# Mutating a minibinder against a bdelloid JmjC domain protein

The target, a JmjC domain-containing protein from Bdelloidea: MPKQSLLKLGGKKMTHQVVPCVRRAHGSGAIFPLTCAQQRLFSVNYHHEGAVHHWYIIPTYERDVLQKAISPKNVPVCLDHGQLLVDPSILEKHHIRYHRIKQRPNEFVVLAAGTLAQSFSEGANWSESIDFALPGWIEEGRASAATSPCQCDISNNYSLNTIDVTLFTHNLIEKYISSHLYFESIAIIII

The starting minibinder, 63 residues long: RVRRVVDDPDVYFRLRLDDDDDDVSYVYVVIYVDGVAYLLVLYIYRDERGRRRLDIEIYYIRR

Folding the sequences together gives this model.
């Protein structure tokens, strides 16, 4: 559990929703279809051990174009819950920006809020992911809450596991930031 | 402590954990979101059963 995440300020229920998730590929060609982190949160994935993992990363600003490119008329397709595997040629045909990267052992991949990703492994491996919030997430979280419930085959009520974004008032965010101003180690640098 | 320059920081970045010989290994990265700088501390530790686990700490850096 991230110790300093904004999600800790949202109480017990929100802490439960961000529990680290272990992911295992059991052999070559293990495929992880297109997803977005729950509530469109930031995420970090660490490759612990094993074969190389490949990522196709689609920025959140391409979401609407992608939705239109792959949806039948009048029927939106869920992009967030692993219901799709998108052929990169479709992304290129529709001029949808994406990034292809390799993740080797001992490497972290950090995705910004709302980023879509699909991936696959060259062989057996395992990794670990944590979802987390920053103030930049609030806008993406509000958009997620305002969207109609997903009509995919997920039987659990999405609202039962949804972080209530109204709990993140400006005052609460400022309190969280101020409590972490103090910093002992030299931070170096650059994005 | 070593960090990596990332490819597209508004979308994603990739970092490598290059150094260490301890029970806890970590890397620091600064990211900017809407003009505000944050320090992310990404670290790998061994839990009480000896399994490697990921954790993260986040600090605000005043501009």
């Amino acid at each position: 559990m991230p110790k300093q995440s904004l999600l800790k300020l949202g109480g017990k229920k929100m802490t439960h929703q961000v529990v680290p998730c272990v992911r295992r590929a059991h052999g070559s060609g293990a495929i992880f279809p297109l997803t977005c982190a729950q509530q469109r949160l930031f995420s970090v994935n660490y490759h612990h051990e094993g074969a190389v993992h490949h990522w196709y990363i689609i920025p959140t600003y391409e979401r609407d174009v992608l939705q239109k490119a792959i949806s039948p008329k009048n029927v939106p397709v869920c992009l967030d819950h692993g219901q799709l595997l998108v052929d990169p040629s479709i992304l290129e045909k529709h001029h949808i920006r994406y990034h292809r990267i390799k993740q080797r052992p001992n490497e972290f991949v950090v995705l910004a809020a709302g980023t879509l990703a699909q991936s696959f492994s060259e062989g057996a491996n395992w990794s670990e992911s944590i979802d987390f919030a920053l103030p930049g997430w609030i806008e993406e979280g509000r958009a997620s809450a305002a969207t109609s419930p997903c009509q995919c085959d997920i039987s659990n009520n999405y609202s039962l596991n949804t972080i209530d974004v109204t709990l993140f008032t400006h005052n609460l965010i400022e309190k969280y930031i101020s409590s972490h101003l103090y910093f002992e180690s030299i931070a170096i640098i650059i994005i | 402590r070593v960090r990596r320059v990332v490819d597209d920081p508004d979308v994603y970045f990739r970092l490598r954990l290059d150094d260490d010989d301890d029970d806890v290994s970590y890397v620091y990265v600064v990211i900017y979101v809407d003009g505000v700088a944050y320090l992310l501390v990404l670290y790998i530790y061994r839990d009480e059963r000896g399994r490697r686990r990921l954790d993260i700490e986040i600090y605000y850096i005043r501009r």

In the starting complex, the binder's second strand forms backbone hydrogen bonds along the target segment from N106 to A112. Its later strands cover a largely hydrophobic surface that includes target Y46, F108, I130, F132 and L134.

All structures and binding effects here are computed, not measured. Each variant is made from the best design so far, called the parent sequence, and is compared with it. Mutations carry forward only when the variant improves on that parent.

## L15I/I31L/L42Y

With L15I/I31L/L42Y, predicted affinity falls sharply. Binder I15 keeps leucine's backbone bond and side-chain contact with target F108, while position 31 trades target L134 for I191. On the binder's fourth strand, Y42 still meets target V44 and F108 and adds V110. The contacts show no obvious cause, though a larger, more polar side chain at 42 may fit this hydrophobic patch poorly.

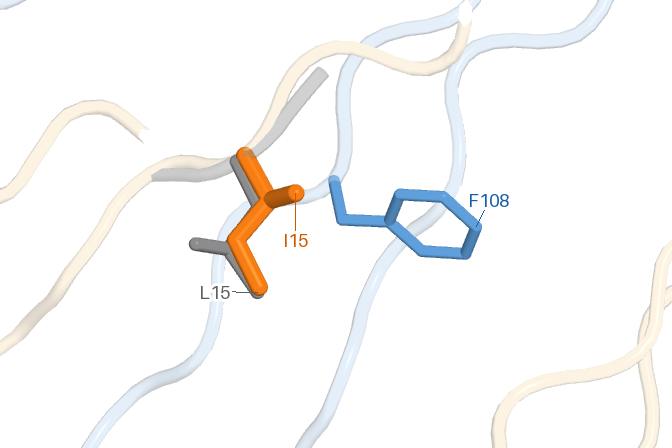
L15I beside target F108, with the old side chain in gray, the new one in orange and the target in blue. The close-ups each come from a single predicted structure, whose polar contacts are dashed; some don't hold up in repeat predictions, and the text doesn't count them.

## L42K/E57S

L42K/E57S is expected to reduce affinity greatly, and the model cannot place the binder reliably. In the parent sequence, L42 rests against target V44 and F108, and E57, on the fifth strand, against target Q4. Burying lysine's charge among hydrophobic residues is a plausible penalty, but losing the glutamate may also matter.

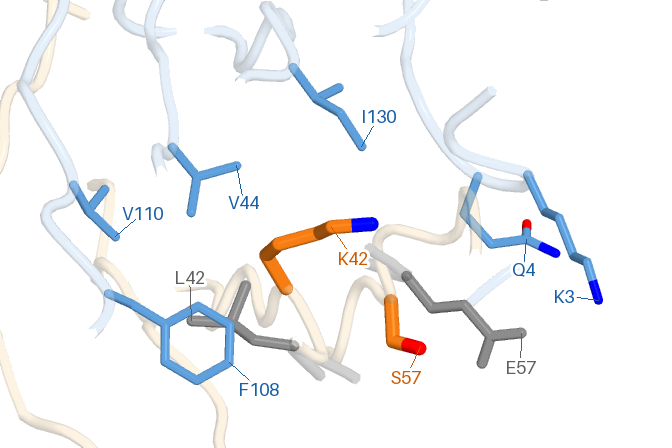
L42K/E57S overlaid on the parent pose, near target Q4, V44 and F108.

## L17I/R52Q

Predicted affinity is about the same with L17I/R52Q. Binder loop residue 17 loses its contact with target Y46 and its backbone bond to N106. Binder Q52 hydrogen-bonds to target H48, where arginine reached Y46 and N106. The binder also shifts and gives up some contacts at its positions 11 and 12, so the new interactions may offset the losses.

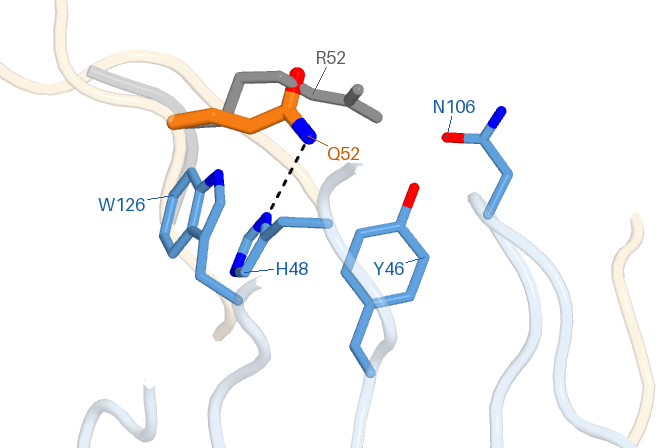
R52Q among target Y46, H48, N106 and W126.

## D34L/E57L

The D34L/E57L variant is much less likely to bind, by the model. Binder D34, in a loop, only grazes target G136 in the parent, and E57 lies against target Q4. No dependable pose emerges to explain the drop. Both variants that replace E57 fare badly, which hints at a role for it, although each carries a second mutation.

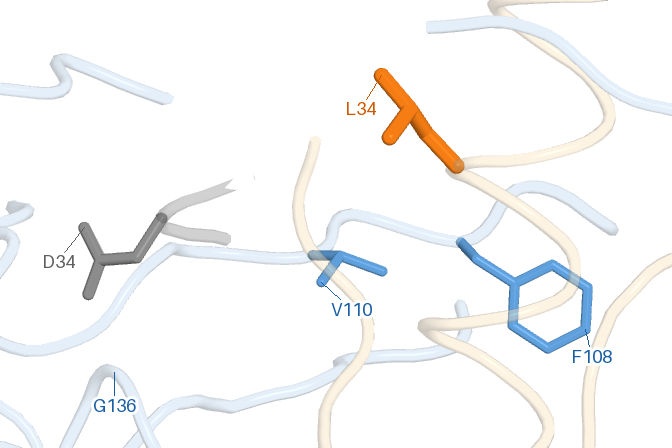
D34L overlaid on the parent pose, with target F108, V110 and G136.

## V6M/D55Y

V6M/D55Y leaves predicted affinity essentially unchanged. Position 6, on the binder's first strand, has no lasting target contact in either form. Binder Y55 lies against target M1 and P2, which aspartate only brushes, but the pose moves and binder V27 and I56 lose target F108 and P2, respectively. Added contact with the target's N-terminus brings no net gain here.

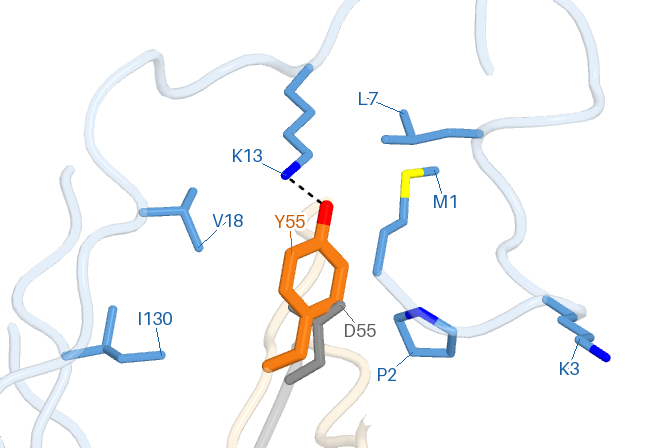
D55Y near target M1, P2 and I130.

## R14I/Y60E

The model finds R14I/Y60E about as likely to bind as the parent sequence. Binder I14 cannot make arginine's hydrogen bond to the backbone of target K102, but it keeps target E107 and adds I101. In a shifted pose, binder position 60 leaves target I177 and L181 for M14 and a backbone bond with K12. These exchanges appear to balance.

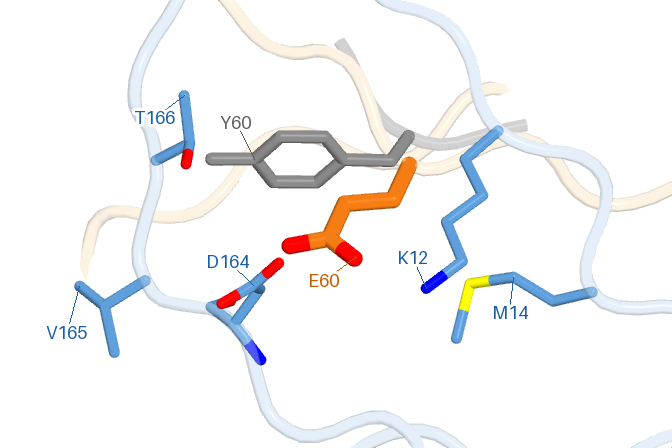
Y60E near target K12 and M14, with the parent binder overlaid on the new pose.

## I31L/Y32D

I31L/Y32D has no appreciable effect on predicted affinity. On the binder's third strand, L31 touches target L134 more lightly than isoleucine does, and position 32 stays out of steady contact. Binder L40 picks up target V110. Since I31L is tolerated here, it is unlikely to explain the first variant's drop alone.

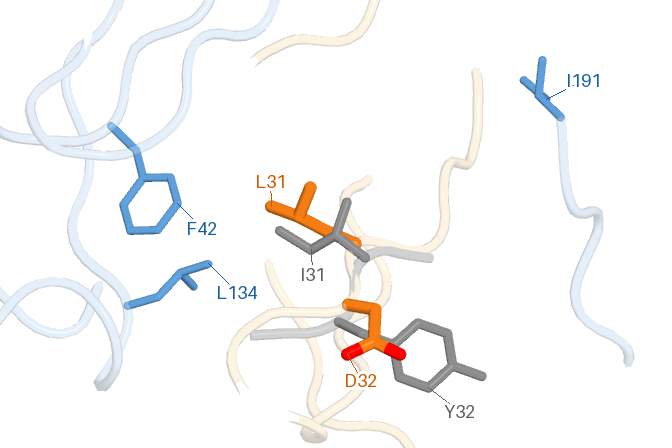
I31L/Y32D with target F42, L134 and I191.

## Y12F/Y28L/D55L

Predicted affinity holds level with Y12F/Y28L/D55L. Binder F12 covers target I57, H99 and I101 just as tyrosine does, suggesting that the hydroxyl is dispensable. Binder L28 loses faint contacts with target F183 and I188. Like the earlier tyrosine, L55 reaches target M1 and P2 without evident benefit.

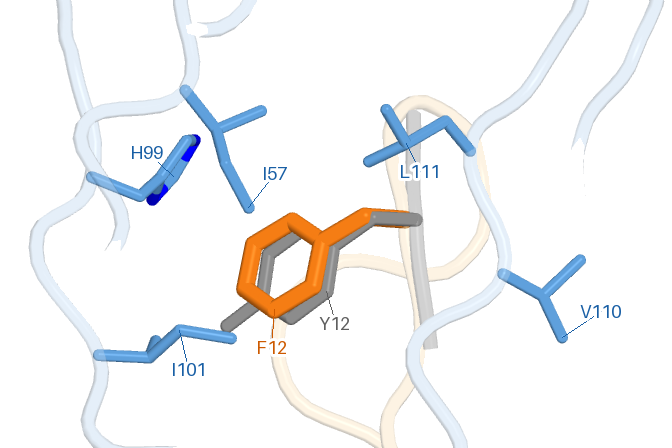
Y12F beside target I57, H99 and I101.

## R14F/I44Y/I56S

For R14F/I44Y/I56S, predicted affinity falls steeply, and the binding pose becomes uncertain. In the parent sequence, R14 bonds to target K102, I44 sits against target Y46 and F108, and I56 covers target P2, I130 and F132. Serine would strip away hydrophobic contact and tyrosine could crowd its aromatic neighbors, but the three effects cannot be separated.

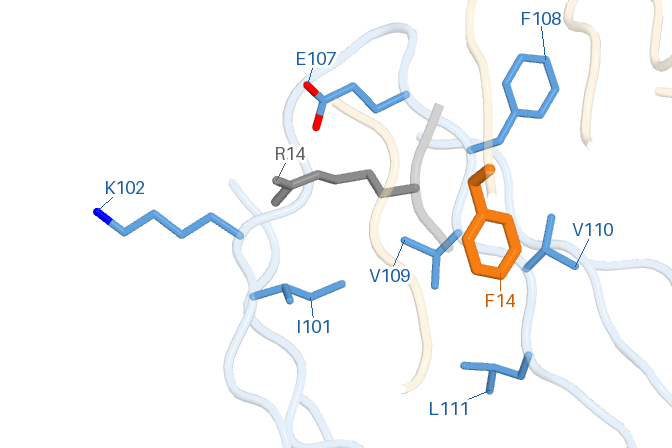
R14F overlaid on the parent pose, near target I101, K102 and E107.

## I31E/R52V

I31E/R52V makes binding far less likely in the model, which settles on no reliable arrangement. Glutamate puts a charge where binder I31 meets target L134, and valine cannot make binder R52's hydrogen bonds to target Y46 and N106. Leucine at 31 and glutamine at 52 are tolerated, so the change in chemical character at either site may be responsible.

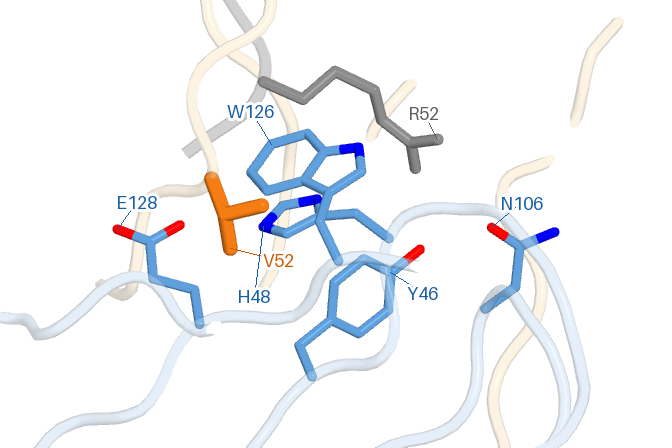
R52V overlaid on the parent pose, near target Y46, H48 and N106.

## V11M/L15K

Little change in affinity is expected from V11M/L15K. Binder M11 keeps its backbone bond to target A112 and adds side-chain contact there. Binder K15 stops leaning on target F108 but retains the backbone bond. Strand pairing may matter more at position 15 than the side chain does.

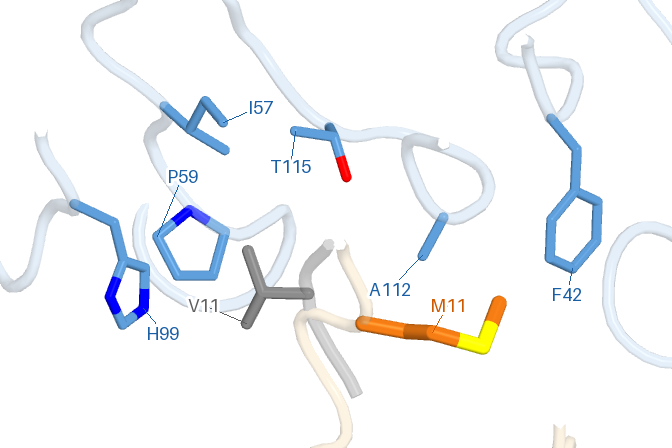
V11M near target P59, H99, A112 and T115.

## Y28F/I31L

With Y28F/I31L, predicted affinity stays close to the parent's. The binder repositions, and its F28 meets target Y176 and I186 and forms backbone bonds with S185 and A187. Position 31 moves from target L134 to I189. Meanwhile, binder L17 and L42 lose target Y46 and V44, respectively, perhaps canceling the gains along the target's C-terminal tail.

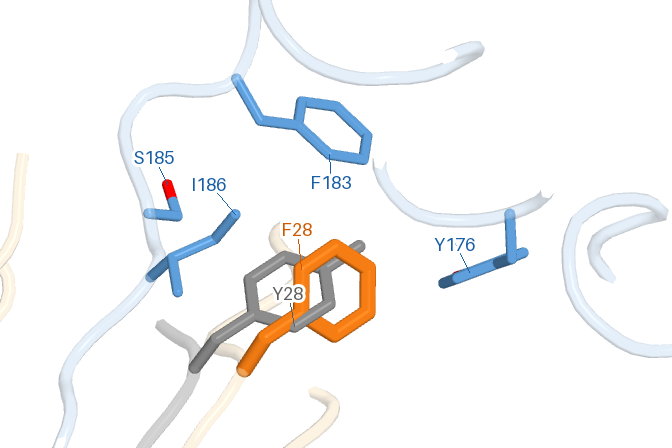
Y28F near target Y176, S185 and I186, with the parent binder overlaid on the new pose.

## F13W/L17V/I58F

F13W/L17V/I58F is expected to reduce affinity. Binder W13 keeps the backbone bond to target V110 but loses the side-chain contact, and V17 touches target F108 in place of Y46. Binder F58 retains target L134 but leaves F132 for S5 and Y176. The bulkier residues at 13 and 58 may fit the hydrophobic surface less closely.

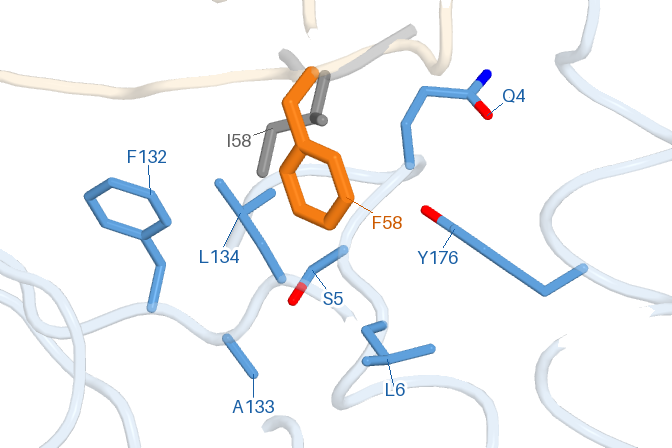
I58F among target S5, F132, L134 and Y176.

## D10E/Y12P

D10E/Y12P leaves the modeled likelihood of binding about where it was. Binder loop residue E10 reaches target Y61, and P12 still meets target I57, H99 and I101. Binder V11 loses its backbone bond to target A112 but gains contact with H99. An aromatic ring at 12 seems unnecessary in this setting.

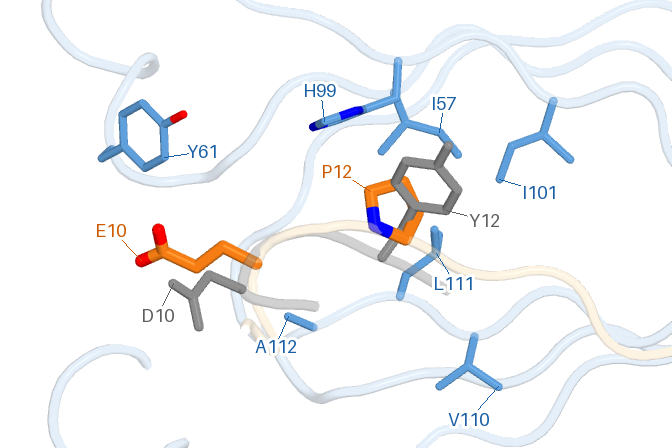
D10E/Y12P with target I57, Y61, H99 and I101.

## V11T/D18E/Y60R

With V11T/D18E/Y60R, predicted affinity rises, and this variant becomes the parent sequence. In an adjusted pose, binder T11 keeps the backbone bond to target A112, adds a hydrogen bond with T115, and nestles against I57, P59 and H99. Threonine has nearly valine's shape with an added hydroxyl, which may suit this partly polar spot.

Binder position 18 still has no stable partner, and R60 keeps target I177 while losing L181. Position 11 offers the clearest explanation, but it is not tested alone.

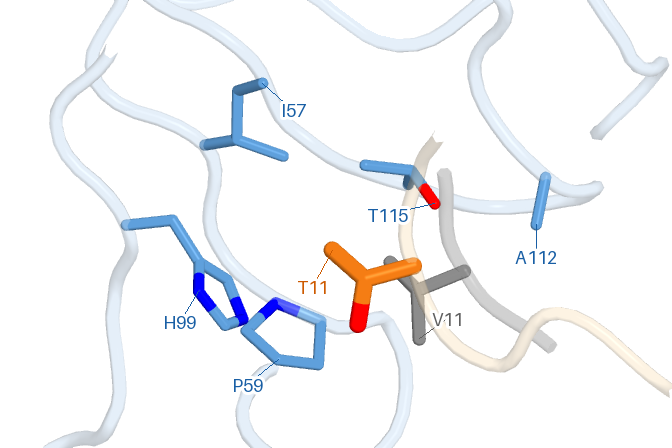
V11T among target I57, P59, H99, A112 and T115.

## D20P/V33L

D20P/V33L is expected to enhance affinity, so both mutations join the parent sequence. Binder P20 touches target N106, where aspartate had no steady contact, and proline may also stiffen this loop. On the third strand, the longer L33 makes firm contact with target L134, which valine only skims. Binder D55 also gains target M1. Either mutation could account for the improvement.

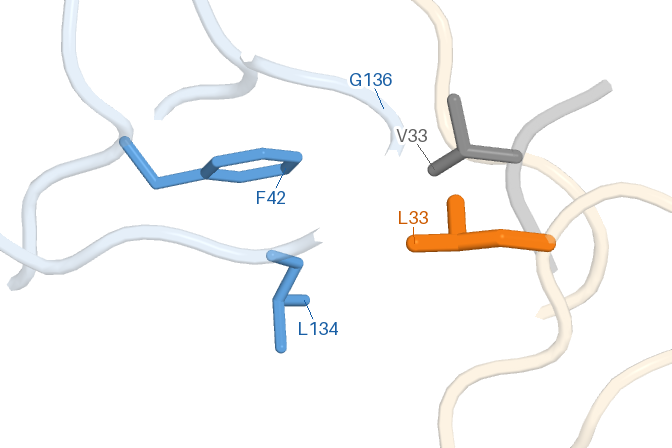
V33L beside target F42, L134 and G136.

## R1M/D7K

The R1M/D7K variant is more likely to bind, by the model, and both mutations are kept. The contacts do not explain why: binder R1 only brushes target I191, and neither M1 nor either residue at binder position 7 engages the target consistently. An indirect effect on the binder's fold or charge distribution is possible.

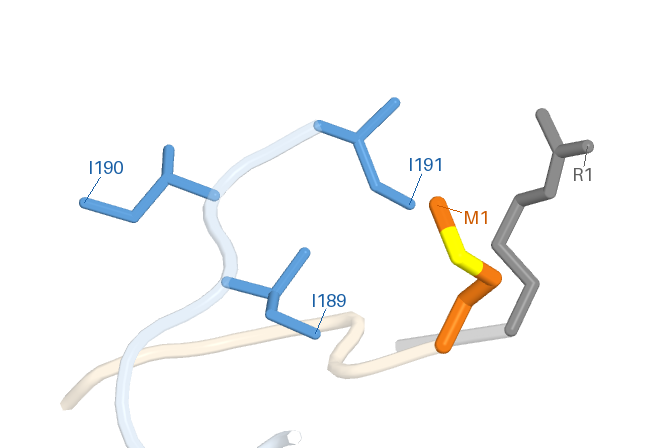
R1M with target I189, I190 and I191.

## F13I/Y59R

Predicted affinity falls with F13I/Y59R, so the parent sequence stands. Binder I13 preserves both kinds of contact with target V110, but R59 leaves target L181 and merely grazes G10 and M14. As the pose shifts, binder Y12 loses target L111 and R14 loses target I101. Removing either aromatic ring could be what loosens the fit.

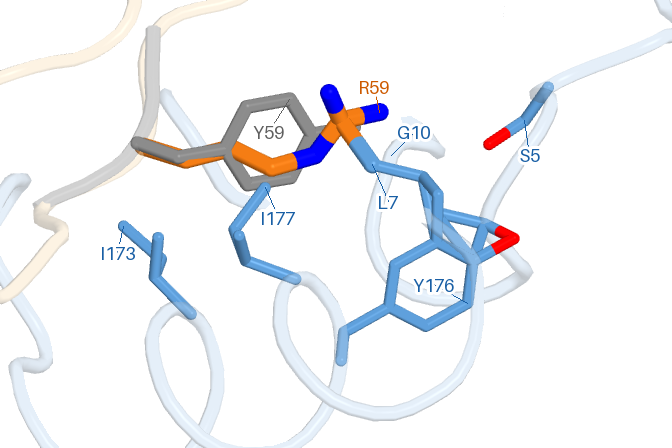
Y59R near target G10, Y176 and I177, with the parent binder overlaid on the new pose.

## R1M/D7K/V11T/D18E/D20P/V33L/Y60R together

The best design overall: MVRRVVKDPDTYFRLRLEDPDDDVSYVYVVIYLDGVAYLLVLYIYRDERGRRRLDIEIYRIRR

With these seven mutations, predicted affinity is far higher than at the start, and the interface is modeled with confidence. In this complex, binder R60 forms a salt bridge with target E174 and lies against I177 and Y182.

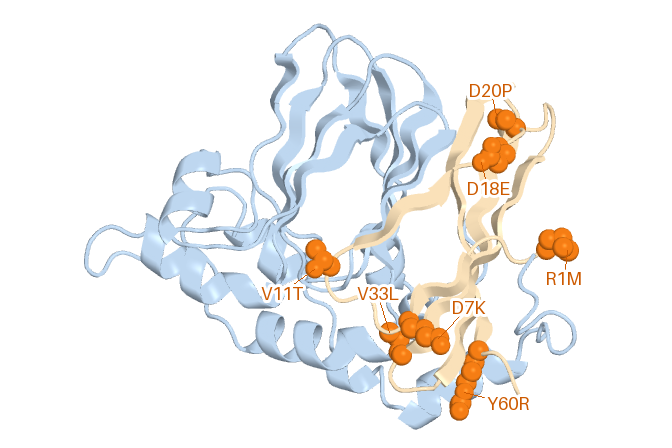
The final complex, with the target in pale blue, the binder in pale orange and the mutated side chains as orange spheres.

## What this target wants from a binder

The predictions favor a binder that pairs its backbone at positions 11, 13, 15 and 17 with target A112, V110, F108 and N106. Threonine appears to suit position 11, and positions 12 and 15 accept quite different side chains. Phenylalanine is the safer choice at 13, since both variants replacing it lose predicted affinity.

They also favor aliphatic side chains over the target's hydrophobic face: binder V27, L42 and I44 around target F108, binder L54, I56 and I58 across target I130 and F132, and binder I31 and L33 at target L134. At the edges, the preferred design has P20 by target N106, Y59 on target L181, and arginines at 53 and 60 opposite target E128 and E174.

Every variant combines mutations, so the warnings are inferences. The predictions argue against charge at binder 31 or 42, tyrosine at 42 or 44, a small polar residue at 56, extra bulk at 58, and replacing E57. Added contacts with the target's terminal tails are not enough in themselves to raise predicted affinity.